Engineer: The target is cystatin-B from Anguilla: MGHIVGYHCPFTCDPKHCAVSKFSLIIMPLCGGTGAPQDATPEVQKICDEIKSQSEEDAGKKFDDFKAKSFASQVVAGTNYFIKVHVGGDDYVHLCVHRPLPCANQPLKLLRQETGKLHHEPIGYF

The starting nanobody, numbered sequentially like the target, is: EVQLVESGGGQVETGGSLRLSCQASGSISSFDLMAWFRQRPGKEREFVATIAIRYGTTTYGSSVKGRFTISRDNAKSTVYLQMNSLKPEDTAVYYCYAEYNAQQSWGQGTQVTVSS

This is the structural model for those sequences.
């Protein structure tokens, strides 16, 4: 529902609601400050471990390997992580994972996933 | 692991003001965000304010919007919470929080008590 325009600030706007205010959300890119891609860390791997079952359900298959390779971050009300994950052979997935601020003990949420990626494809924002 | 130390808590009368500080043990310039949370007596910890360090964008909990202001001083590796028009329901332990490189850090908290 208006999903792309409003997802930088998930607590301030439902995607459907954001359709009316797309322009003002677009001109608020500062809500979603972004970092350059980096090599994965143990903390990023912990995020991947927690989101693995959601990734498998969305992809319709189980992954024997689920190793984070690189990531980027985007600040919203909380943080969106864009993670390149090796899932075996020359097969990669790119995850967009939302980590809410700790105030509600809300779990990580898989927002989007791109499957069938190759090792040369860099992580980006999607 | 970055250490966060809160200060500036204390007692203040209703309608008064107080400024909290949170100093990080290292540079905050590369942090994703810093935030203030609070835990009121008998309640769960709740969100108060956040600042996206790179761009300075701020958000606030509905109960404090218009009264509290979060800000940062990168040169001092410090985040502030200016609290104005304080009410007895603002009595709580206030915690500093930071996210950087997917790591999460918490301060030990500082007590704020607002008397009637």
């Amino acid at each position: 529902m208006g999903h792309i325009v409003g997802y930088h600030c998930p607590f301030t706007c439902d995607p459907k609601h954001c359709a009316v205010s797309k322009f003002s959300l677009i001109i608020m890119p500062l809500c979603g400050g972004t970092g350059a891609p980096q090599d994965a860390t143990p903390e990023v791997q912990k995020i991947c471990d927690e989101i693995k079952s959601q990734s498998e359900e969305d992809a319709g298959k189980k992954f024997d390997d689920f190793k984070a390779k690189s990531f980027a971050s985007q600040v919203v009300a909380g943080t969106n992580y864009f993670i390149k994950v090796h899932v075996g052979g020359d097969d990669y997935v790119h995850l967009c994972v939302h980590r809410p601020l700790p105030c509600a003990n809300q779990p990580l949420k898989l927002l989007r996933q791109e499957t069938g990626k190759l090792h040369h494809e860099p992580i980006g924002y999607f | 692991e970055v250490q966060l130390v809160e200060s500036g808590g204390g007692q203040v009368e209703t309608g008064g003001s107080l400024r909290l500080s949170c100093q990080a043990s290292g540079s905050i310039s590369s942090f994703d965000l810093m935030a203030w949370f609070r835990q009121r007596p008998g309640k769960e910890r709740e969100f108060v304010a956040t600042i996206a360090i790179r761009y300075g964008t701020t958000t606030y909990g509905s109960s404090v919007k218009g009264r509290f202001t979060i800000s940062r001083d990168n040169a001092k590796s410090t985040v502030y919470l200016q609290m104005n028009s304080l009410k007895p329901e603002d009595t709580a332990v206030y915690y500093c929080y930071a996210e950087y490189n997917a790591q999460q850090s918490w301060g030990q908290g500082t007590q704020v008590t607002v008397s009637s």

Analyst: All structures and binding effects here are computed, not measured.

Engineer: What's the binding verdict on the binder mutations T57->Y and E99->T?

Analyst: Unfavorable: weaker predicted binding, and no reliable pose. T57 in CDR2 has no steady contact, but E99 in CDR3 hydrogen-bonds to target T79 and Y81 and forms a salt bridge with R99. Short, neutral threonine cannot keep that bridge, though either mutation could be responsible.

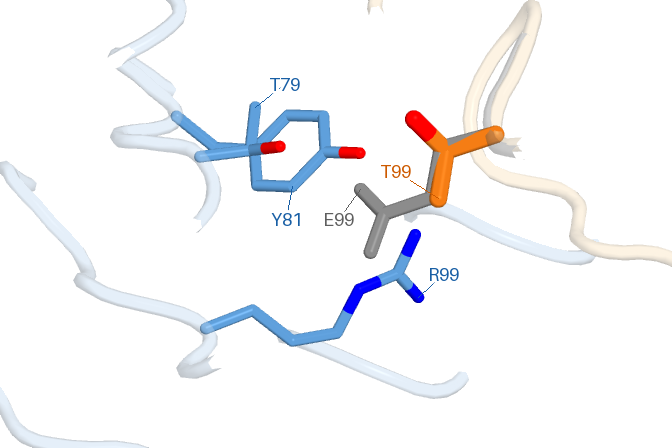
E99->T overlaid on the baseline pose near target T79, Y81 and R99, with the old side chain gray, the new orange and the target blue. Dashes in these pictures mark polar contacts in a single prediction; the text follows the consensus of the predictions, so the two can differ.

Engineer: Any binding benefit from A102->N?

Analyst: None, it's a predicted liability. This CDR3 alanine rests against target E43, V44 and Y81, and its backbone hydrogen-bonds to R99. With asparagine the placement becomes uncertain, perhaps because the spot is too tight.

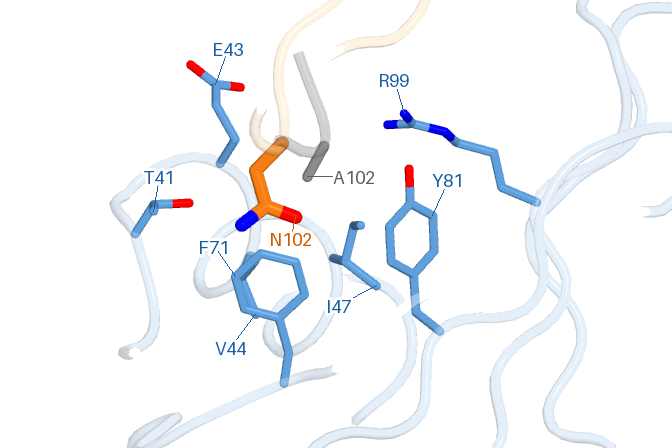
A102->N overlaid on the baseline pose near target E43, V44 and Y81.

Engineer: Would A102->Q strengthen the grip?

Analyst: No, the modelled grip weakens, again without a dependable pose. Extra length and flexibility don't help, which also suggests limited room beside target Y81.

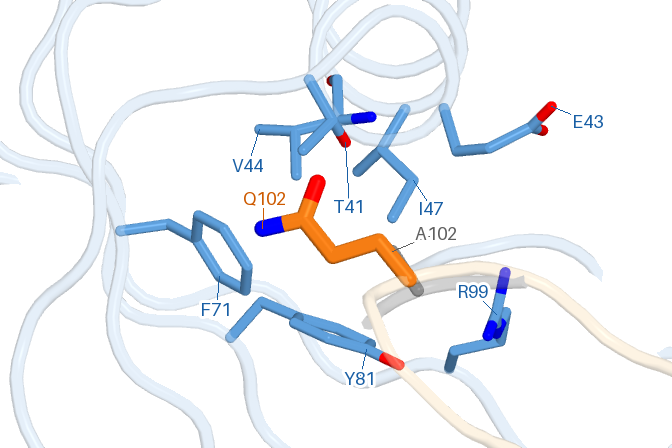
A102->Q overlaid on the baseline pose near target E43, V44 and Y81.

Engineer: Do L33->I and T50->I do anything to binding?

Analyst: Yes, they're predicted to weaken it, and the pose is unresolved. L33 in CDR1 touches target V75 and L101, while T50 in CDR2 has no steady partner. Isoleucine branches nearer the backbone than leucine and may fit poorly, but neither mutation is isolated.

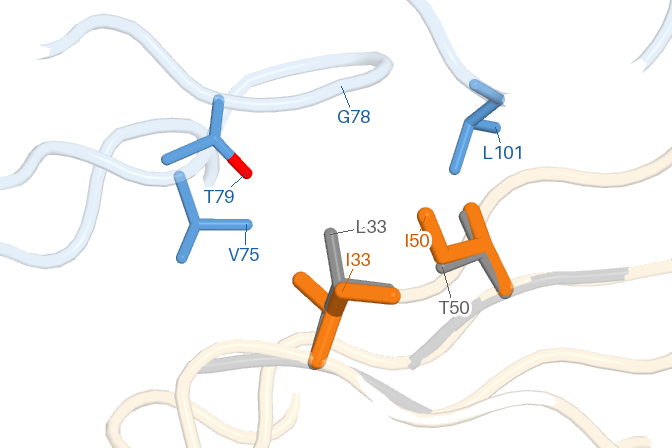
L33->I and T50->I overlaid on the baseline pose near target V75 and L101.

Engineer: What's the verdict on Y55->R?

Analyst: Favorable: stronger predicted binding, so this becomes the baseline. The CDR2 tyrosine lies against target G33, and arginine lies against G32 instead. A flexible chain may follow that glycine loop better, though the contacts don't settle why.

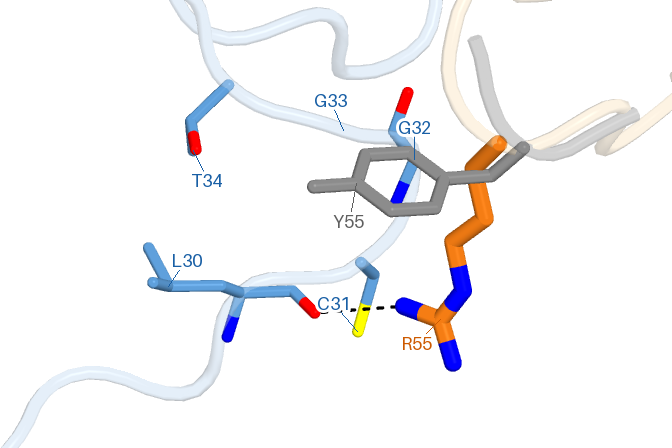
Y55->R beside target G32 and G33.

Engineer: Any benefit from E99->K with A102->M?

Analyst: None, they're a large predicted liability, with no trustworthy pose. Lysine puts a positive charge where glutamate pairs with target R99, and methionine adds bulk where alanine meets E43 and Y81. Either could hurt.

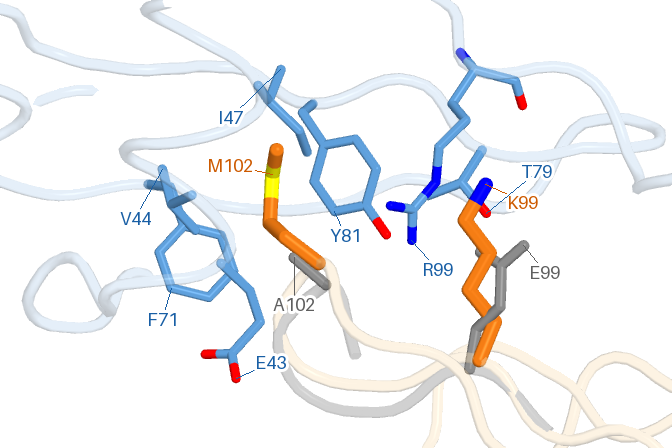
E99->K and A102->M overlaid on the baseline pose near target E43, Y81 and R99.

Engineer: Would A102->M with Q104->Y tighten the hold?

Analyst: No, the computed hold is far weaker and the placement uncertain. Q104 in CDR3 lies along target R99, which also bonds to A102's backbone. Enlarging both may crowd that patch.

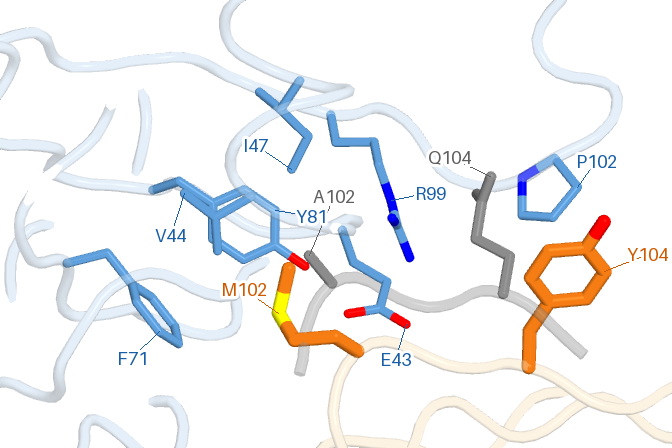
A102->M and Q104->Y near target Y81, R99 and P102.

Engineer: Does A52->S with A102->M affect binding at all?

Analyst: Yes, it's expected to weaken it greatly, and no clear pose emerges. Serine adds polarity where A52 in CDR2 meets hydrophobic target V75. Methionine recurs in these losses, making it a suspect, but it never appears alone.

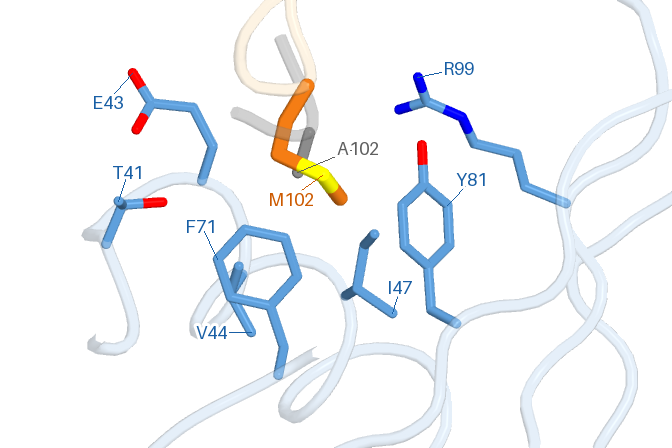
A102->M near target E43, V44 and Y81.

Engineer: What's the verdict on D32->F and Q104->I?

Analyst: Very unfavorable: much weaker predicted binding, without a reliable pose. D32 in CDR1 hydrogen-bonds to target S73 and touches V75. Phenylalanine cannot make that bond, and isoleucine changes the shape facing target R99, so the blame is unclear.

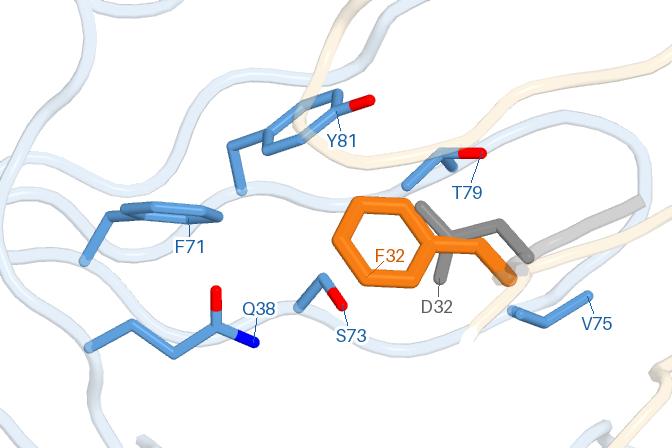
D32->F near target S73 and V75.

Engineer: Any benefit from Y97->I with A102->F?

Analyst: None, the predicted loss is large and the pose doubtful. Y97 in CDR3 sits against target P102, and aromatic rings pair well with proline. This candidate removes that ring and adds one at position 102, where space already seems scarce.

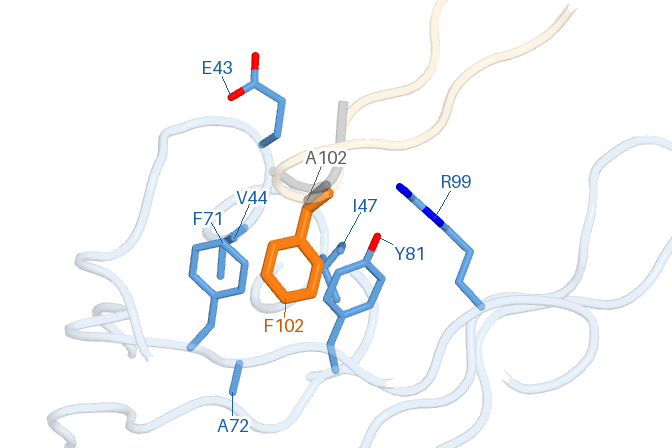
A102->F overlaid on the baseline pose near target E43, V44 and Y81.

Engineer: Would D32->W and R54->I strengthen the grip?

Analyst: No, the modelled grip is much weaker, with no convincing placement. D32 bonds to target S73, while R54 in CDR2 bonds to the backbone of T34 and touches T34 and G35. Hydrophobic replacements may forfeit both bonds.

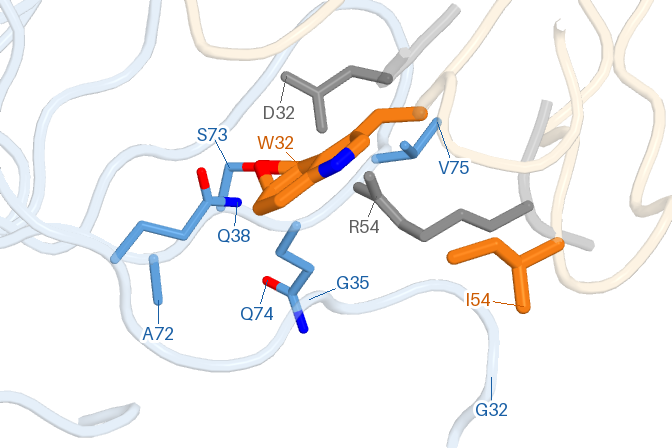
D32->W and R54->I near target G35, S73 and V75.

Engineer: Do L33->R and R54->Q do anything to binding?

Analyst: Yes, they're predicted to strengthen it, and both enter the baseline. The pose shifts. Leucine touched target V75 and L101, whereas arginine keeps L101 and hydrogen-bonds to the backbone of V76 and G78. Q54 gives up the T34 bond and has no steady partner. Arginine suits exposed backbone carbonyls, so it plausibly drives the gain, but it isn't isolated.

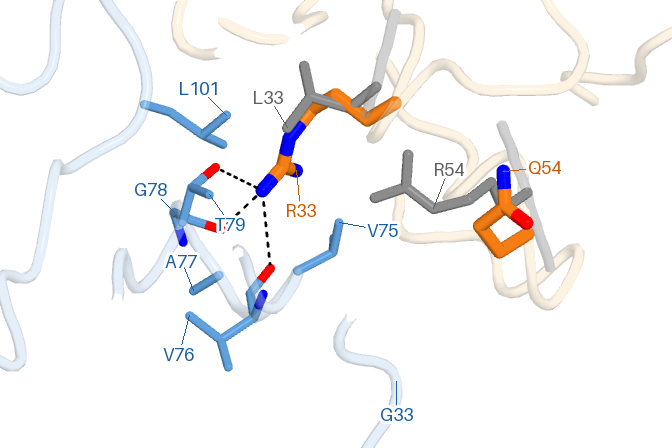
L33->R and R54->Q near target V76, G78 and L101.

Engineer: What's the verdict on Y97->L?

Analyst: Very unfavorable: far weaker predicted binding. Leucine still touches target P102, but the pose moves. Binder R33 trades target L101 for V75, binder F37 picks up L101, and binder R45 loses target C103. Tyrosine's broad ring may help set the nanobody's angle.

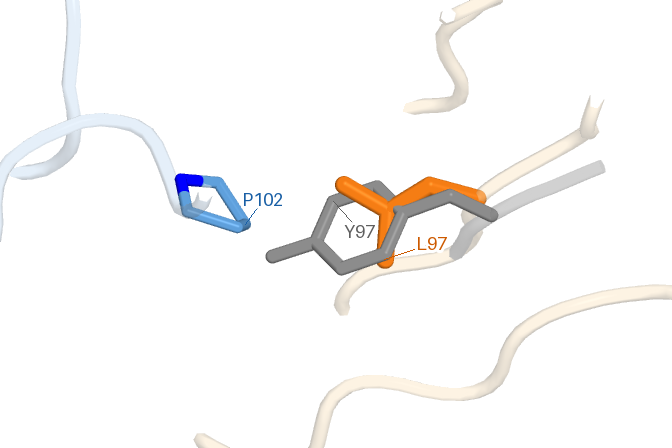
Y97->L beside target P102.

Engineer: Any benefit from E99->D?

Analyst: None, it's a predicted liability. Aspartate keeps the bonds to target T79 and Y81 and the salt bridge with R99. Yet the pose shifts, with binder R33 gaining target G78 and binder R45 losing C103. The shorter acid may reach its partners at a cost elsewhere.

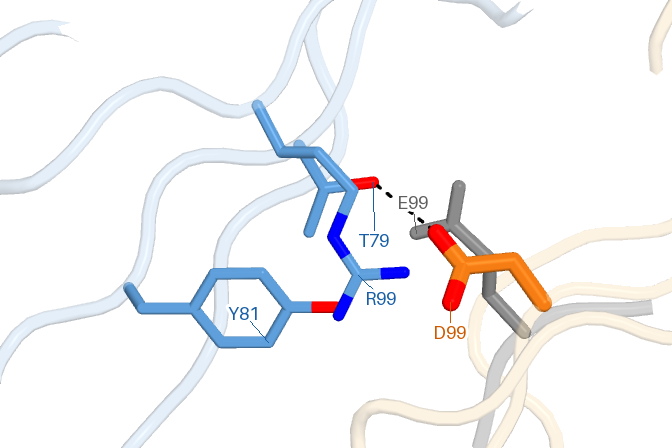
E99->D near target T79, Y81 and R99.

Engineer: Would Q104->F tighten the hold?

Analyst: No, the computed hold is far weaker, and the pose is undetermined. A ring can stack on arginine, but beside target R99 the slimmer, polar glutamine seems to fit better.

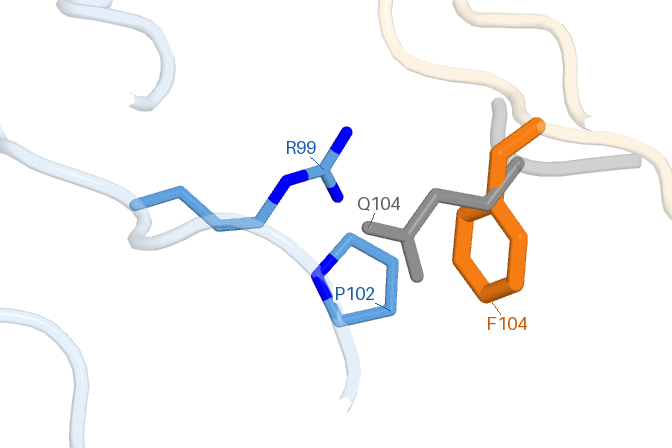
Q104->F overlaid on the baseline pose near target R99 and P102.

Engineer: Do R55->D and N101->T affect binding at all?

Analyst: Yes, they're expected to strengthen it, and both join the baseline, with a shifted pose. R55 by now only grazes target C31 and G33, whereas aspartate touches G32 and hydrogen-bonds to its backbone. N101 in CDR3 brushes target Q38, T41, E43 and F71, whereas threonine's backbone bonds to T41. Loose contacts become defined ones, though the credit can't be divided.

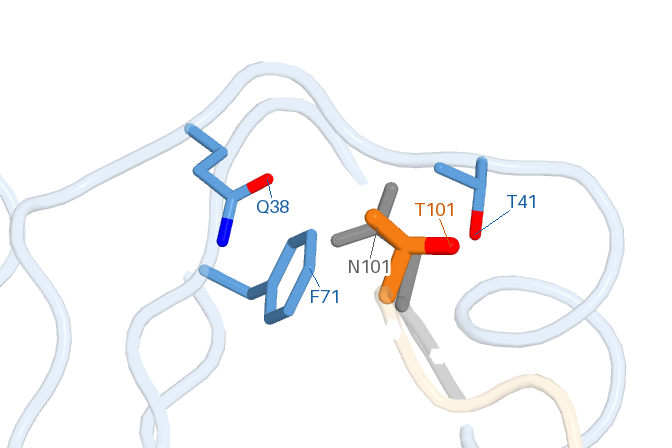
N101->T near target Q38, T41 and F71.

Engineer: What's the verdict on E99->D in this baseline?

Analyst: Very unfavorable: much weaker predicted binding. Glutamate here bonds only to target T79. Aspartate adds Y81 and the R99 salt bridge, but binder T101 loses its bond to target T41. The shorter chain may again pull the binder out of place, so added contacts needn't mean improvement.

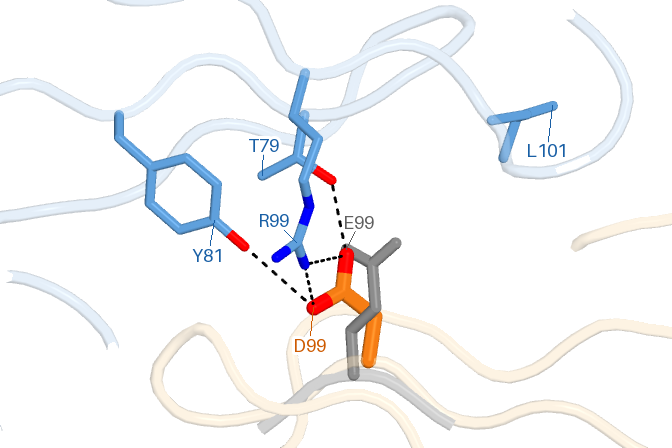
E99->D near target T79, Y81 and R99.

Engineer: Which design comes out best overall?

Analyst: The one carrying L33->R, R54->Q, Y55->D and N101->T, with a confidently modelled interface and far better predicted binding than the start: EVQLVESGGGQVETGGSLRLSCQASGSISSFDRMAWFRQRPGKEREFVATIAIQDGTTTYGSSVKGRFTISRDNAKSTVYLQMNSLKPEDTAVYYCYAEYTAQQSWGQGTQVTVSS

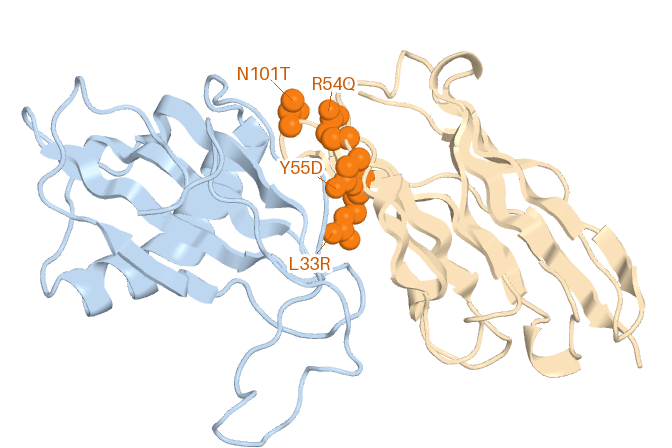
The final complex, with the target pale blue, the binder pale orange and the changed side chains as orange spheres.

Engineer: So what does this target want from a binder?

Analyst: The predictions favor bonds to its backbone: binder R33 to target V76 and G78, D55 to G32, and the main chains of T101 and A102 to T41 and R99. They favor aromatics around target L101 and P102, supplied by Y97 and framework F37, F47 and W106. On the target's strands, they favor a full-length glutamate at binder 99 for T79 and, less certainly, D32 for S73.

They disfavor anything tried that is larger than alanine at binder 102, a phenylalanine in place of Q104, leucine in place of Y97, and aspartate in place of E99. Bulky hydrophobics at binder 32 also look risky, though they appear only alongside other mutations.